# Shaping an antibody interface against an FHA domain

Our target is an FHA domain-containing protein from Inquilinus sp.: MGDRVQSIVIGRDERCDLIISSYFASRRHAVVEKRRDRFILTDESSNGTFVVPRQSAEIYLKRESLPLIGRGTISLGAAPGGDDAHTIDYAIGPPD

Our starting binder is an antibody Fv: VH: EVQLVESGGGLVQPGGSLRLSCAASGYTFSDFQIHWVRQAPGKGLEWVGMIDPEDGYTRFNPNFKDRFTISADTSKNTAYLQMNSLRAEDTAVYYCATRSRRIRSFAYWGQGTLVTVSS VL: DIQMTQSPSSLSASVGDRVTITCKSSQSLGLVLYSRGGYAWYQQKPGKAPKLLIYWANRLQSGVPSRFSGSGSGTDFTLTISSLQPEDFATYYCQQALLRPLTFGQGTKVEIK

The two are predicted to dock like this:
């Protein structure tokens, strides 16, 4: 997440870079990698990853990769909704 | 019931070293990460780093990269912060903190121990 | 790194006043990630350790009076004290625990008017 770190590990394990306490999340669930000027989300989980780009249909990833573009949500192991307050919002934009 | 008690602070000269201790009780030590947070006089809070006592996994704020190390002794329920090459700007109260399983924020803090780096 | 910027840095208020403190998070990677679960508010009095008030951006820690509340989404977060009491004169910090290094806002000192 700094200049030297090119990836963010996401999961429920406290050793992840981004920790999400969802019951359906794997300990190491997904990775976001910076490749030049693109951010690539890769699912590594048992239950898959749901991505809902803004104003677009839901995308389900299971051991697959997706470039993150624009804005949207990422939900680990279950579709967004219900009691999961730990859905991750993403936005691609210039650094502050 | 959960208690964290820091010790080992004191006066040290620039370039010196000091080891702080964080003694934990009231919970299963290896289940929760121990974090160190410091506060310079009149200043805000700065995260120093953490250790997972289960296997010794650590992470540090890059501002302290090769000067500080963190370790733990599970037989004593104690985490340690080893500070080397101390500078005047390291003068601060050093806290240890852990999070409860349920809320995952720093619900439990020690009282802090003062480190003064001065000639 | 995620930078946390609090506003204001200090304020003066009277007992009974409504106090609002804001906090913005920023990221330097060209990607913003946020989840409410990574945000907290702390109160600190002189000579004491910080005390957790709000976790998950808007949930009240056990034992904290209901006059404290948190709100916000995305990168903008607010702590509100609905009717300030004498024991609330303190410094308040927001914190993100989304990404390492964990970072705190610079603090907001609430002083008696």
């Amino acid at each position: 997440m700094g200049d030297r770190v090119q990836s963010i590990v996401i999961g429920r394990d406290e050793r992840c870079d981004l920790i999400i306490s969802s019951y359906f999340a794997s300990r190491r669930h997904a990775v976001v990698e910076k490749r030049r000027d693109r951010f690539i989300l890769t699912d590594e989980s048992s239950n898959g990853t749901f991505v809902v780009p803004r104003q677009s249909a839901e995308i389900y990833l299971k051991r697959e990769s997706l470039p993150l573009i624009g804005r949207g949500t990422i939900s680990l192991g279950a579709a967004p909704g219900g009691d999961d307050a730990h859905t991750i919002d993403y936005a691609i934009g210039p650094p502050d | 019931e959960v208690q964290l008690v820091e010790s080992g602070g004191g006066l040290v000269q620039p370039g010196g070293s000091l080891r702080l201790s964080c003694a934990a009780s009231g919970y299963t030590f290896s289940d929760f990460q121990i974090h160190w947070v410091r506060q310079a006089p009149g200043k805000g809070l700065e995260w120093v780093g953490m250790i997972d006592p289960e296997d010794g996994y650590t992470r540090f704020n890059p501002n302290f990269k090769d000067r500080f190390t963190i370790s733990a002794d599970t037989s004593k329920n104690t985490a340690y912060l080893q500070m080397n090459s101390l500078r005047a700007e390291d003068t601060a109260v050093y806290y240890c903190a852990t999070r409860s399983r349920r809320i995952r924020s720093f619900a439990y803090w020690g009282q802090g121990t003062l480190v003064t780096v001065s000639s | 790194d995620i930078q946390m910027t609090q506003s204001p840095s200090s304020l003066s208020a009277s007992v009974g006043d409504r106090v609002t403190i804001t906090c913005k998070s920023s990221q330097s990677l060209g990607l913003v990630l946020y989840s409410r679960g990574g945000y907290a508010w702390y109160q600190q009095k002189p000579g004491k350790a910080p005390k957790l008030l709000i976790y998950w951006a808007n949930r009240l820690q056990s034992g904290v009076p209901s006059r404290f509340s948190g709100s916000g989404s995305g990168t903008d977060f607010t702590l509100t004290i609905s009717s300030l009491q004498p024991e609330d004169f303190a410094t308040y910090y927001c914190q993100q625990a989304l990404l390492r290094p964990l970072t705190f806002g610079q603090g907001t000192k609430v002083e008696i008017k």

The site spans two neighboring stretches of the target. Glu14 to Ile19 faces the heavy chain and CDR-L3, while the strand from Ile88 to Ile92 pairs, backbone to backbone, with CDR-L1.

Binder residues carry H: or L: for heavy or light chain, target residues have no prefix, and numbering is sequential along each chain. Every structure and binding outcome here is a computed prediction, not a measurement. Each mutant is built on, and compared with, the best design so far, which we call the reference.

## CDR-H2 and the paired strand

We begin with H:Asp52 to Leu. The aspartate forms a salt bridge with Arg15. Modeling suggests that the binder gains affinity, and this mutant becomes the reference. The leucine rests against Glu14, and H:Tyr57 gains a hydrogen bond to the Arg15 backbone. Removing a negative charge beside Glu14 may be worth more than the lost bridge.

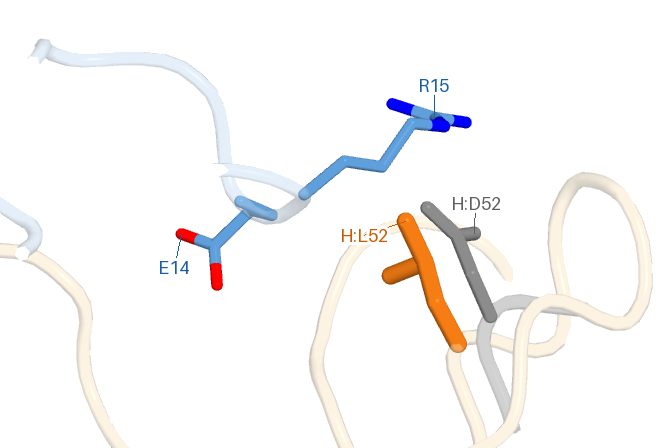
H:Asp52 to Leu, with the old side chain gray, the new one orange, and target residues Glu14 and Arg15 blue. These views use one predicted model apiece and draw its polar contacts as dashes; the text follows the consensus of the predictions, so the two can differ.

Next is L:Leu33 to Asn, at a leucine lying against Ile88 and Tyr90. With this mutation, the complex is predicted to form far less readily. The asparagine only grazes Asp89. A polar amide is probably a poor substitute on this hydrophobic patch, and the leucine stays.

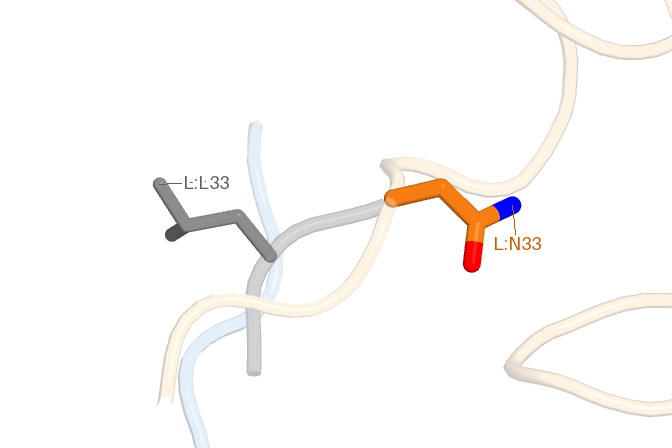
L:Leu33 to Asn, with the old binder laid onto the new pose.

Now take L:Gly30 to Leu. The glycine makes a backbone hydrogen bond with Gly93. In the model, this mutant seems to bind about as strongly as the reference. The leucine keeps that bond and reaches Phe39, but L:Arg100 loses its salt bridge to Asp17, so gains and losses may cancel. The reference stands.

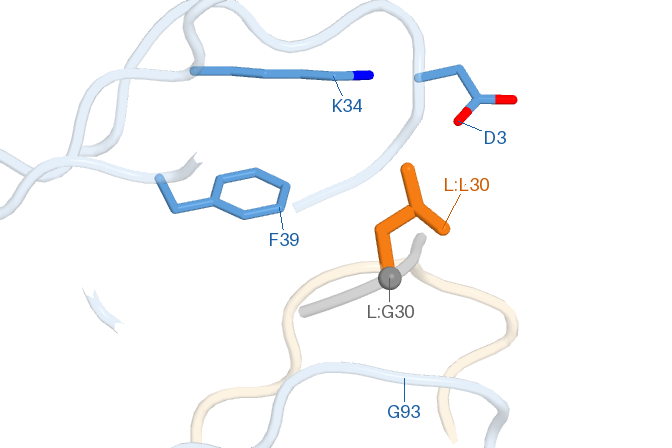
L:Gly30 to Leu, with target Asp3, Lys34, Phe39 and Gly93.

The next mutant combines H:Leu52 to Glu, L:Gly30 to Tyr and L:Val32 to Met. The leucine touches Glu14, while the glycine and valine pair with the backbones of Gly93 and Ala91. Where these mutations are made, predicted affinity slips, and we drop them. The glutamate bridges to Arg15, the tyrosine meets Phe39, and the methionine lies along Ala91 and Gly93 to Pro95. Returning an acid near Glu14 could be the cost, but we cannot separate the three.

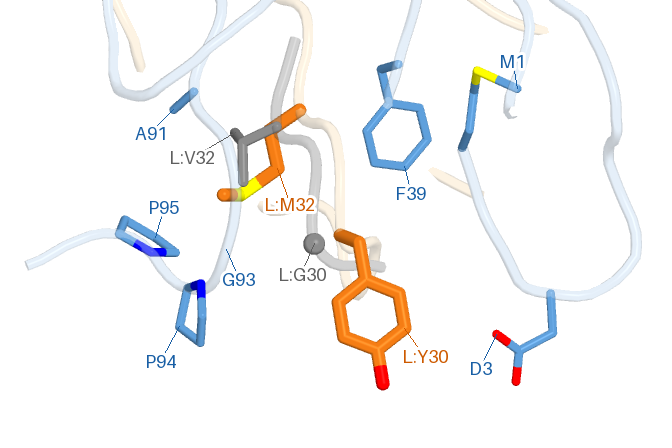
L:Val32 to Met and L:Gly30 to Tyr, with target residues including Phe39, Ala91 and Pro94.

What about L:Val32 to Lys? The valine contributes just its backbone bond to Ala91. Computed binding is stronger, and we carry the lysine forward. It keeps that bond, adds one to the Pro94 backbone, and lies against Asp96, forming a salt bridge. Its length and charge probably suit the target's acidic tail.

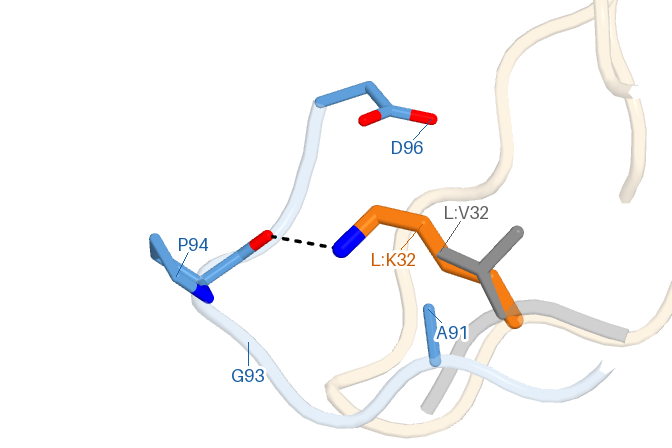
L:Val32 to Lys, with Ala91, Gly93, Pro94 and Asp96.

We return to the glycine paired with Gly93, for L:Gly30 to Ala. Modeling suggests that the binder retains its affinity. The methyl group touches Phe39, while L:Lys32 gains a bond to the Gly93 backbone and loses its salt bridge. It looks like an even trade, and the reference is unchanged.

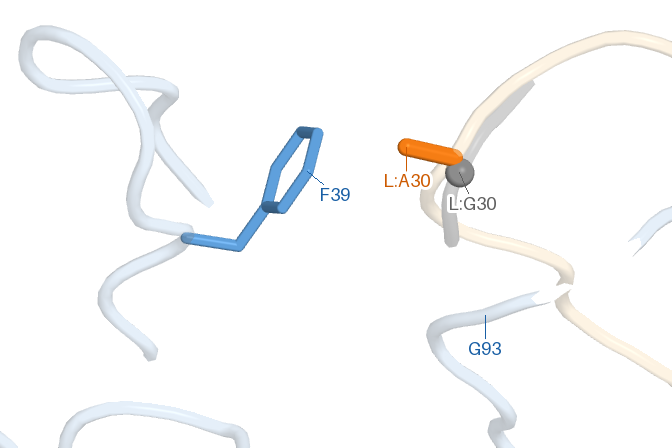
L:Gly30 to Ala, with Phe39 and Gly93.

Then comes L:Lys32 to Ile, replacing the side chain that reaches Pro94 and Asp96. If the binder takes this mutation, its complex is expected to form less readily. Isoleucine holds only the backbone bond to Ala91, as valine did, which suggests that reaching the tail matters. We keep lysine.

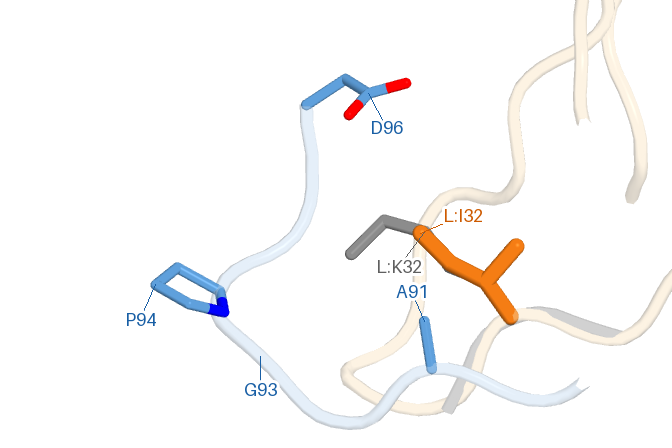
L:Lys32 to Ile, with Ala91, Gly93, Pro94 and Asp96.

## Around the Ala85 and Arg15 loops

Consider L:Gly37 to Lys, where the glycine shares a backbone hydrogen bond with Ala85. This mutant appears, by prediction, to bind about as strongly as the reference. The lysine leans on Ala85, but that bond disappears, as do those from L:Ser35. New packing perhaps offsets them, and glycine stays.

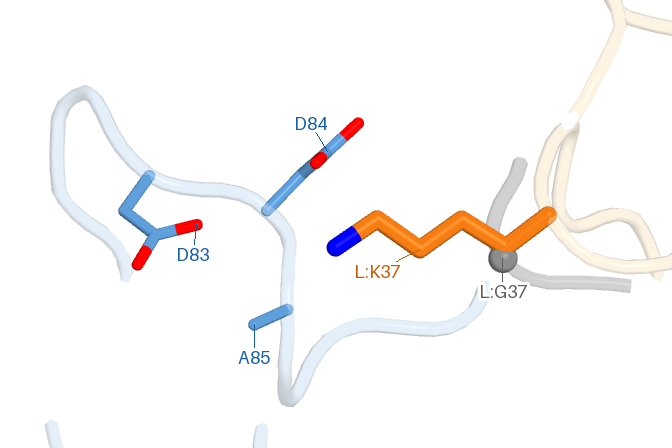
L:Gly37 to Lys, with Asp83, Asp84 and Ala85.

On the heavy chain, H:Tyr57 to Phe alters a ring that sits against Arg15. With the hydroxyl gone, modeled affinity is preserved. Phenylalanine makes the same contact, so the ring probably does the work. The reference keeps tyrosine.

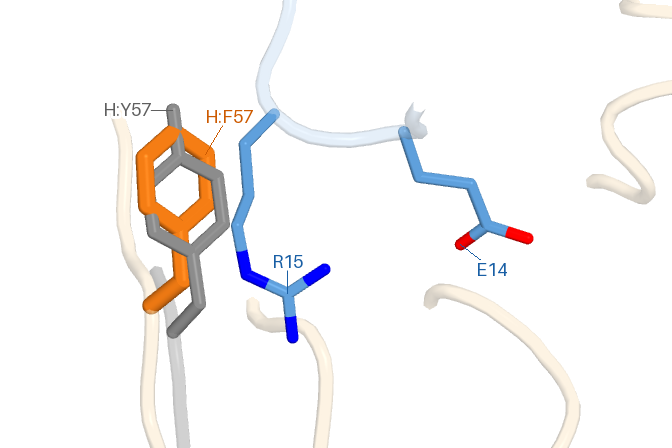
H:Tyr57 to Phe, with Glu14 and Arg15.

Now we combine H:Gln33 to Ser, L:Gly30 to Ala and L:Tyr34 to Thr. The glutamine touches and hydrogen-bonds to Glu14, and the other two pair with the backbones of Gly93 and Asp89. Predicted binding is stronger, and all three enter the reference. Each position keeps its hydrogen bond, alanine adds Phe39, and H:Leu52 now also touches Arg15. Alanine alone made no clear difference, so the gain may come from the other mutations or from the combination.

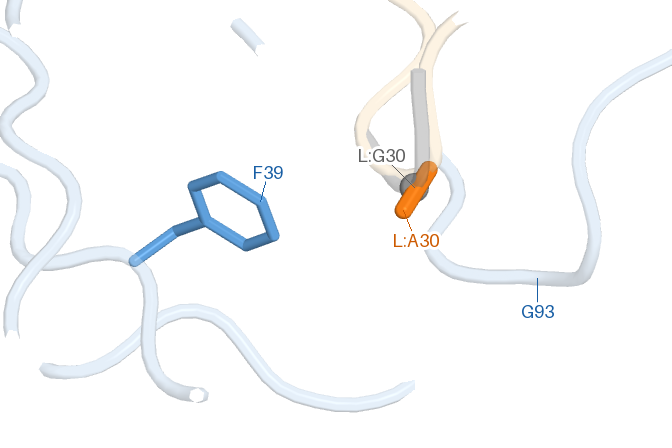
L:Gly30 to Ala within the triple mutant, with Phe39 and Gly93.

On this background we see H:Tyr57 to Phe again, with the tyrosine still against Arg15. Modeling suggests that affinity holds steady. The ring contact survives, so the hydroxyl again looks dispensable, though the mutation is not adopted.

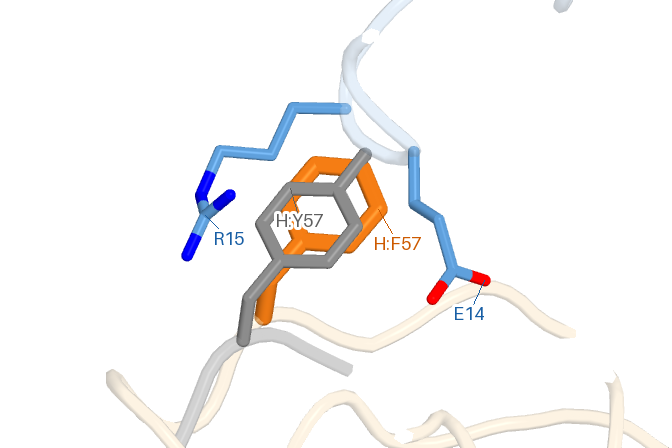
H:Tyr57 to Phe on the updated reference, with Glu14 and Arg15.

## CDR-H3 and the Ile19 strand

H:Arg99 to Leu changes a residue that only brushes Glu14 and Ile19. With leucine here, the complex is predicted to form just as readily. The leucine hardly reaches Glu14, and H:Arg104 picks up a salt bridge to that glutamate. The position seems peripheral, and we keep the reference.

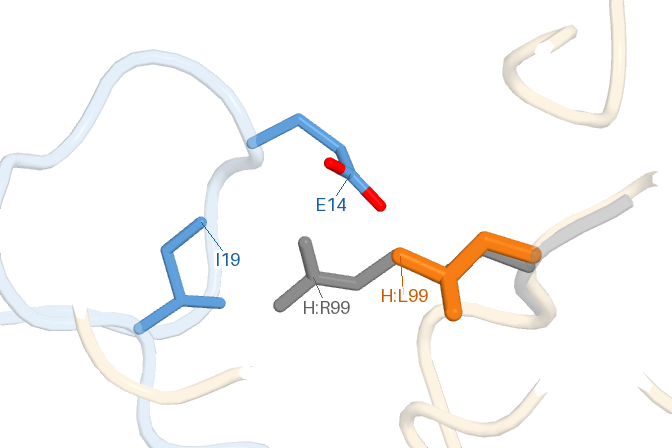
H:Arg99 to Leu, with Glu14 and Ile19.

Nearby is H:Arg104 to His. The arginine lies across Ile19 and Ile20 and hydrogen-bonds to the Ile19 backbone. The modeled mutant seems to bind about as tightly as the reference. Histidine retains only the packing against Ile19, suggesting that the other contacts add little. Arginine remains.

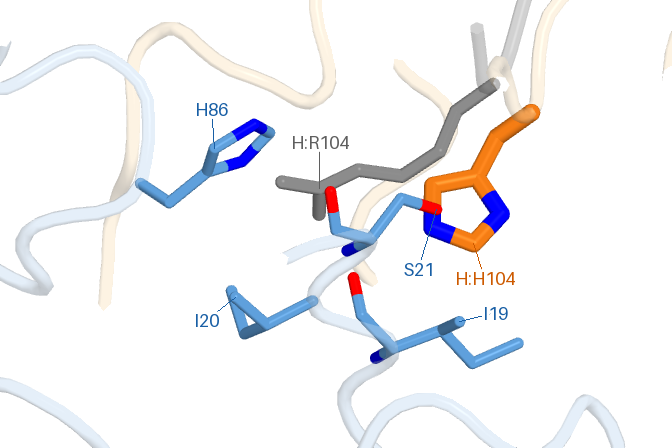
H:Arg104 to His, with Ile19, Ile20, Ser21 and His86.

## The flanks of CDR-L1

Take H:Tyr57 to Trp, L:Thr34 to Gln and L:Arg36 to Lys together. The tyrosine touches Arg15, the threonine pairs with Asp89, and the arginine touches Ala85 while holding Asp83 by charge and a hydrogen bond. Where these are made, computed affinity is preserved. Tryptophan and glutamine keep the old contacts, lysine bridges to Asp84, and L:Arg59 takes over Asp83. This acidic loop apparently accepts alternative partners. None is carried forward.

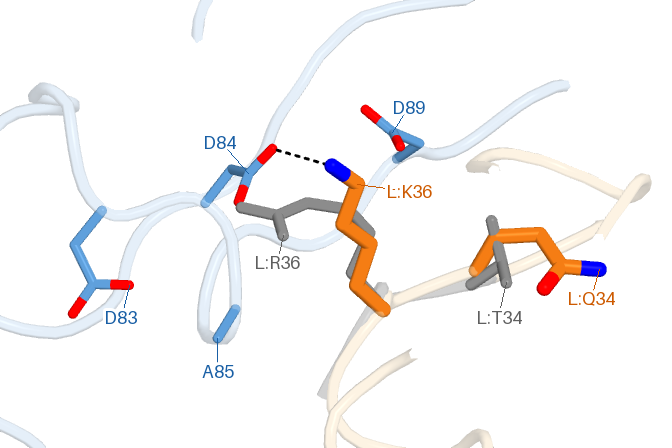
L:Arg36 to Lys and L:Thr34 to Gln, with Asp83, Asp84, Ala85 and Asp89.

Another mutant joins L:Ala30 to Gly, L:Ser35 to Ala and L:Arg36 to Lys. The alanine meets Phe39 and Gly93, the serine bonds to the backbones of Ala85 and Thr87, and the arginine holds Asp83. Predicted binding is weaker, so the reference stays. Glycine loses Phe39, the other two new residues make only glancing contact, and L:Lys32 loosens its hold on the tail. Losing the serine hydroxyl is a plausible cause, but it is not isolated here.

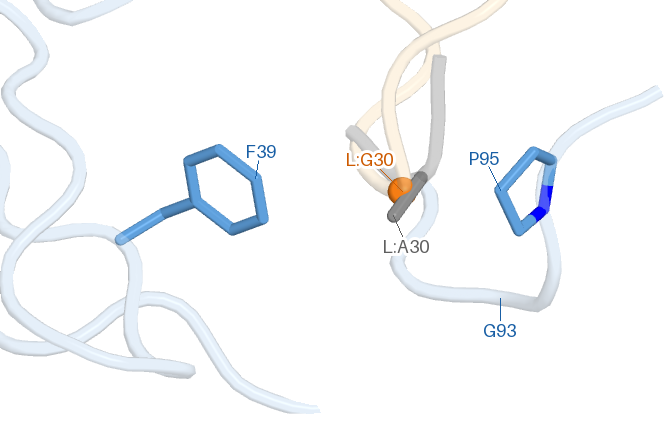
L:Ala30 to Gly, with Phe39, Gly93 and Pro95.

Next come H:Arg104 to Ser, L:Gln27 to Trp and L:Leu98 to Ile. The arginine covers Ile19 and Ile20, the glutamine's backbone bonds to Asp96, and the leucine touches Leu18. Modeling suggests that the binder keeps its affinity. Serine merely skims Ser21, while the other two preserve their contacts. H:Arg104 again looks replaceable, and the reference is unchanged.

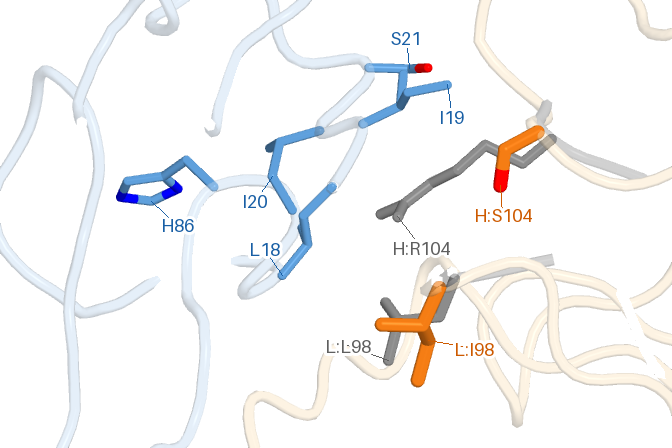
H:Arg104 to Ser and L:Leu98 to Ile, with Leu18 through Ser21 and His86.

L:Ser35 to Asn changes the side chain bonded to the Ala85 and Thr87 backbones. If the binder takes this mutation, the complex is expected to form as readily as before. Asparagine keeps those bonds and touches Ile20, although L:Gly37 loses its bond to Ala85. An amide can probably stand in for the hydroxyl, but serine stays.

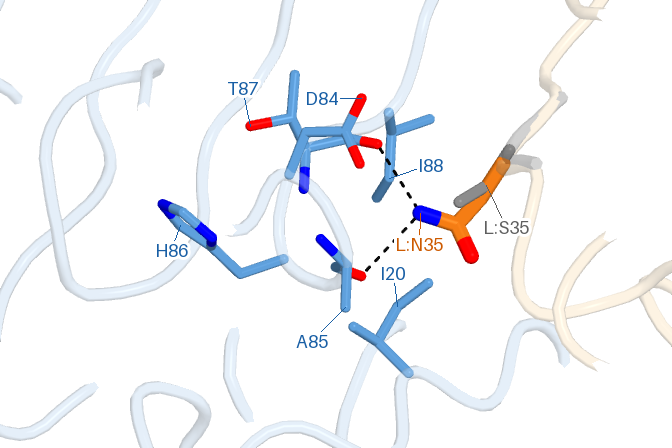
L:Ser35 to Asn, with Ile20 and Asp84 through Ile88.

## The whole interface

The best design overall is this one: VH: EVQLVESGGGLVQPGGSLRLSCAASGYTFSDFSIHWVRQAPGKGLEWVGMILPEDGYTRFNPNFKDRFTISADTSKNTAYLQMNSLRAEDTAVYYCATRSRRIRSFAYWGQGTLVTVSS VL: DIQMTQSPSSLSASVGDRVTITCKSSQSLALKLTSRGGYAWYQQKPGKAPKLLIYWANRLQSGVPSRFSGSGSGTDFTLTISSLQPEDFATYYCQQALLRPLTFGQGTKVEIK

It carries H:Gln33 to Ser, H:Asp52 to Leu, L:Gly30 to Ala, L:Val32 to Lys and L:Tyr34 to Thr. Its predicted binding is far better than that of the starting design, and its interface is modeled with confidence.

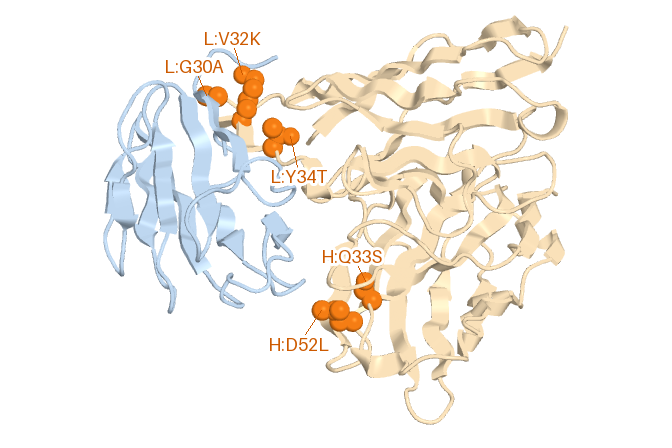
The final complex, with the target pale blue, the binder pale orange, and side chains that differ from the start as orange spheres.

So what does this target want? The predictions favor a CDR-L1 that pairs with the backbone from Asp89 to Gly93 and covers the adjacent hydrophobic surface with L:Leu31 and L:Leu33. They favor lysine at L:32, reaching toward Pro94 and Asp96, and probably a hydrogen-bond donor at L:35. Beside Glu14 and Arg15, they prefer leucine to aspartate at H:52 and accept each aromatic ring tried at H:57. Positions L:30, L:34, H:99 and H:104 appear more permissive.

The predictions argue against a branched hydrophobic residue such as valine or isoleucine at L:32, an acid at H:52 and, most strongly, a polar side chain like asparagine in place of L:Leu33.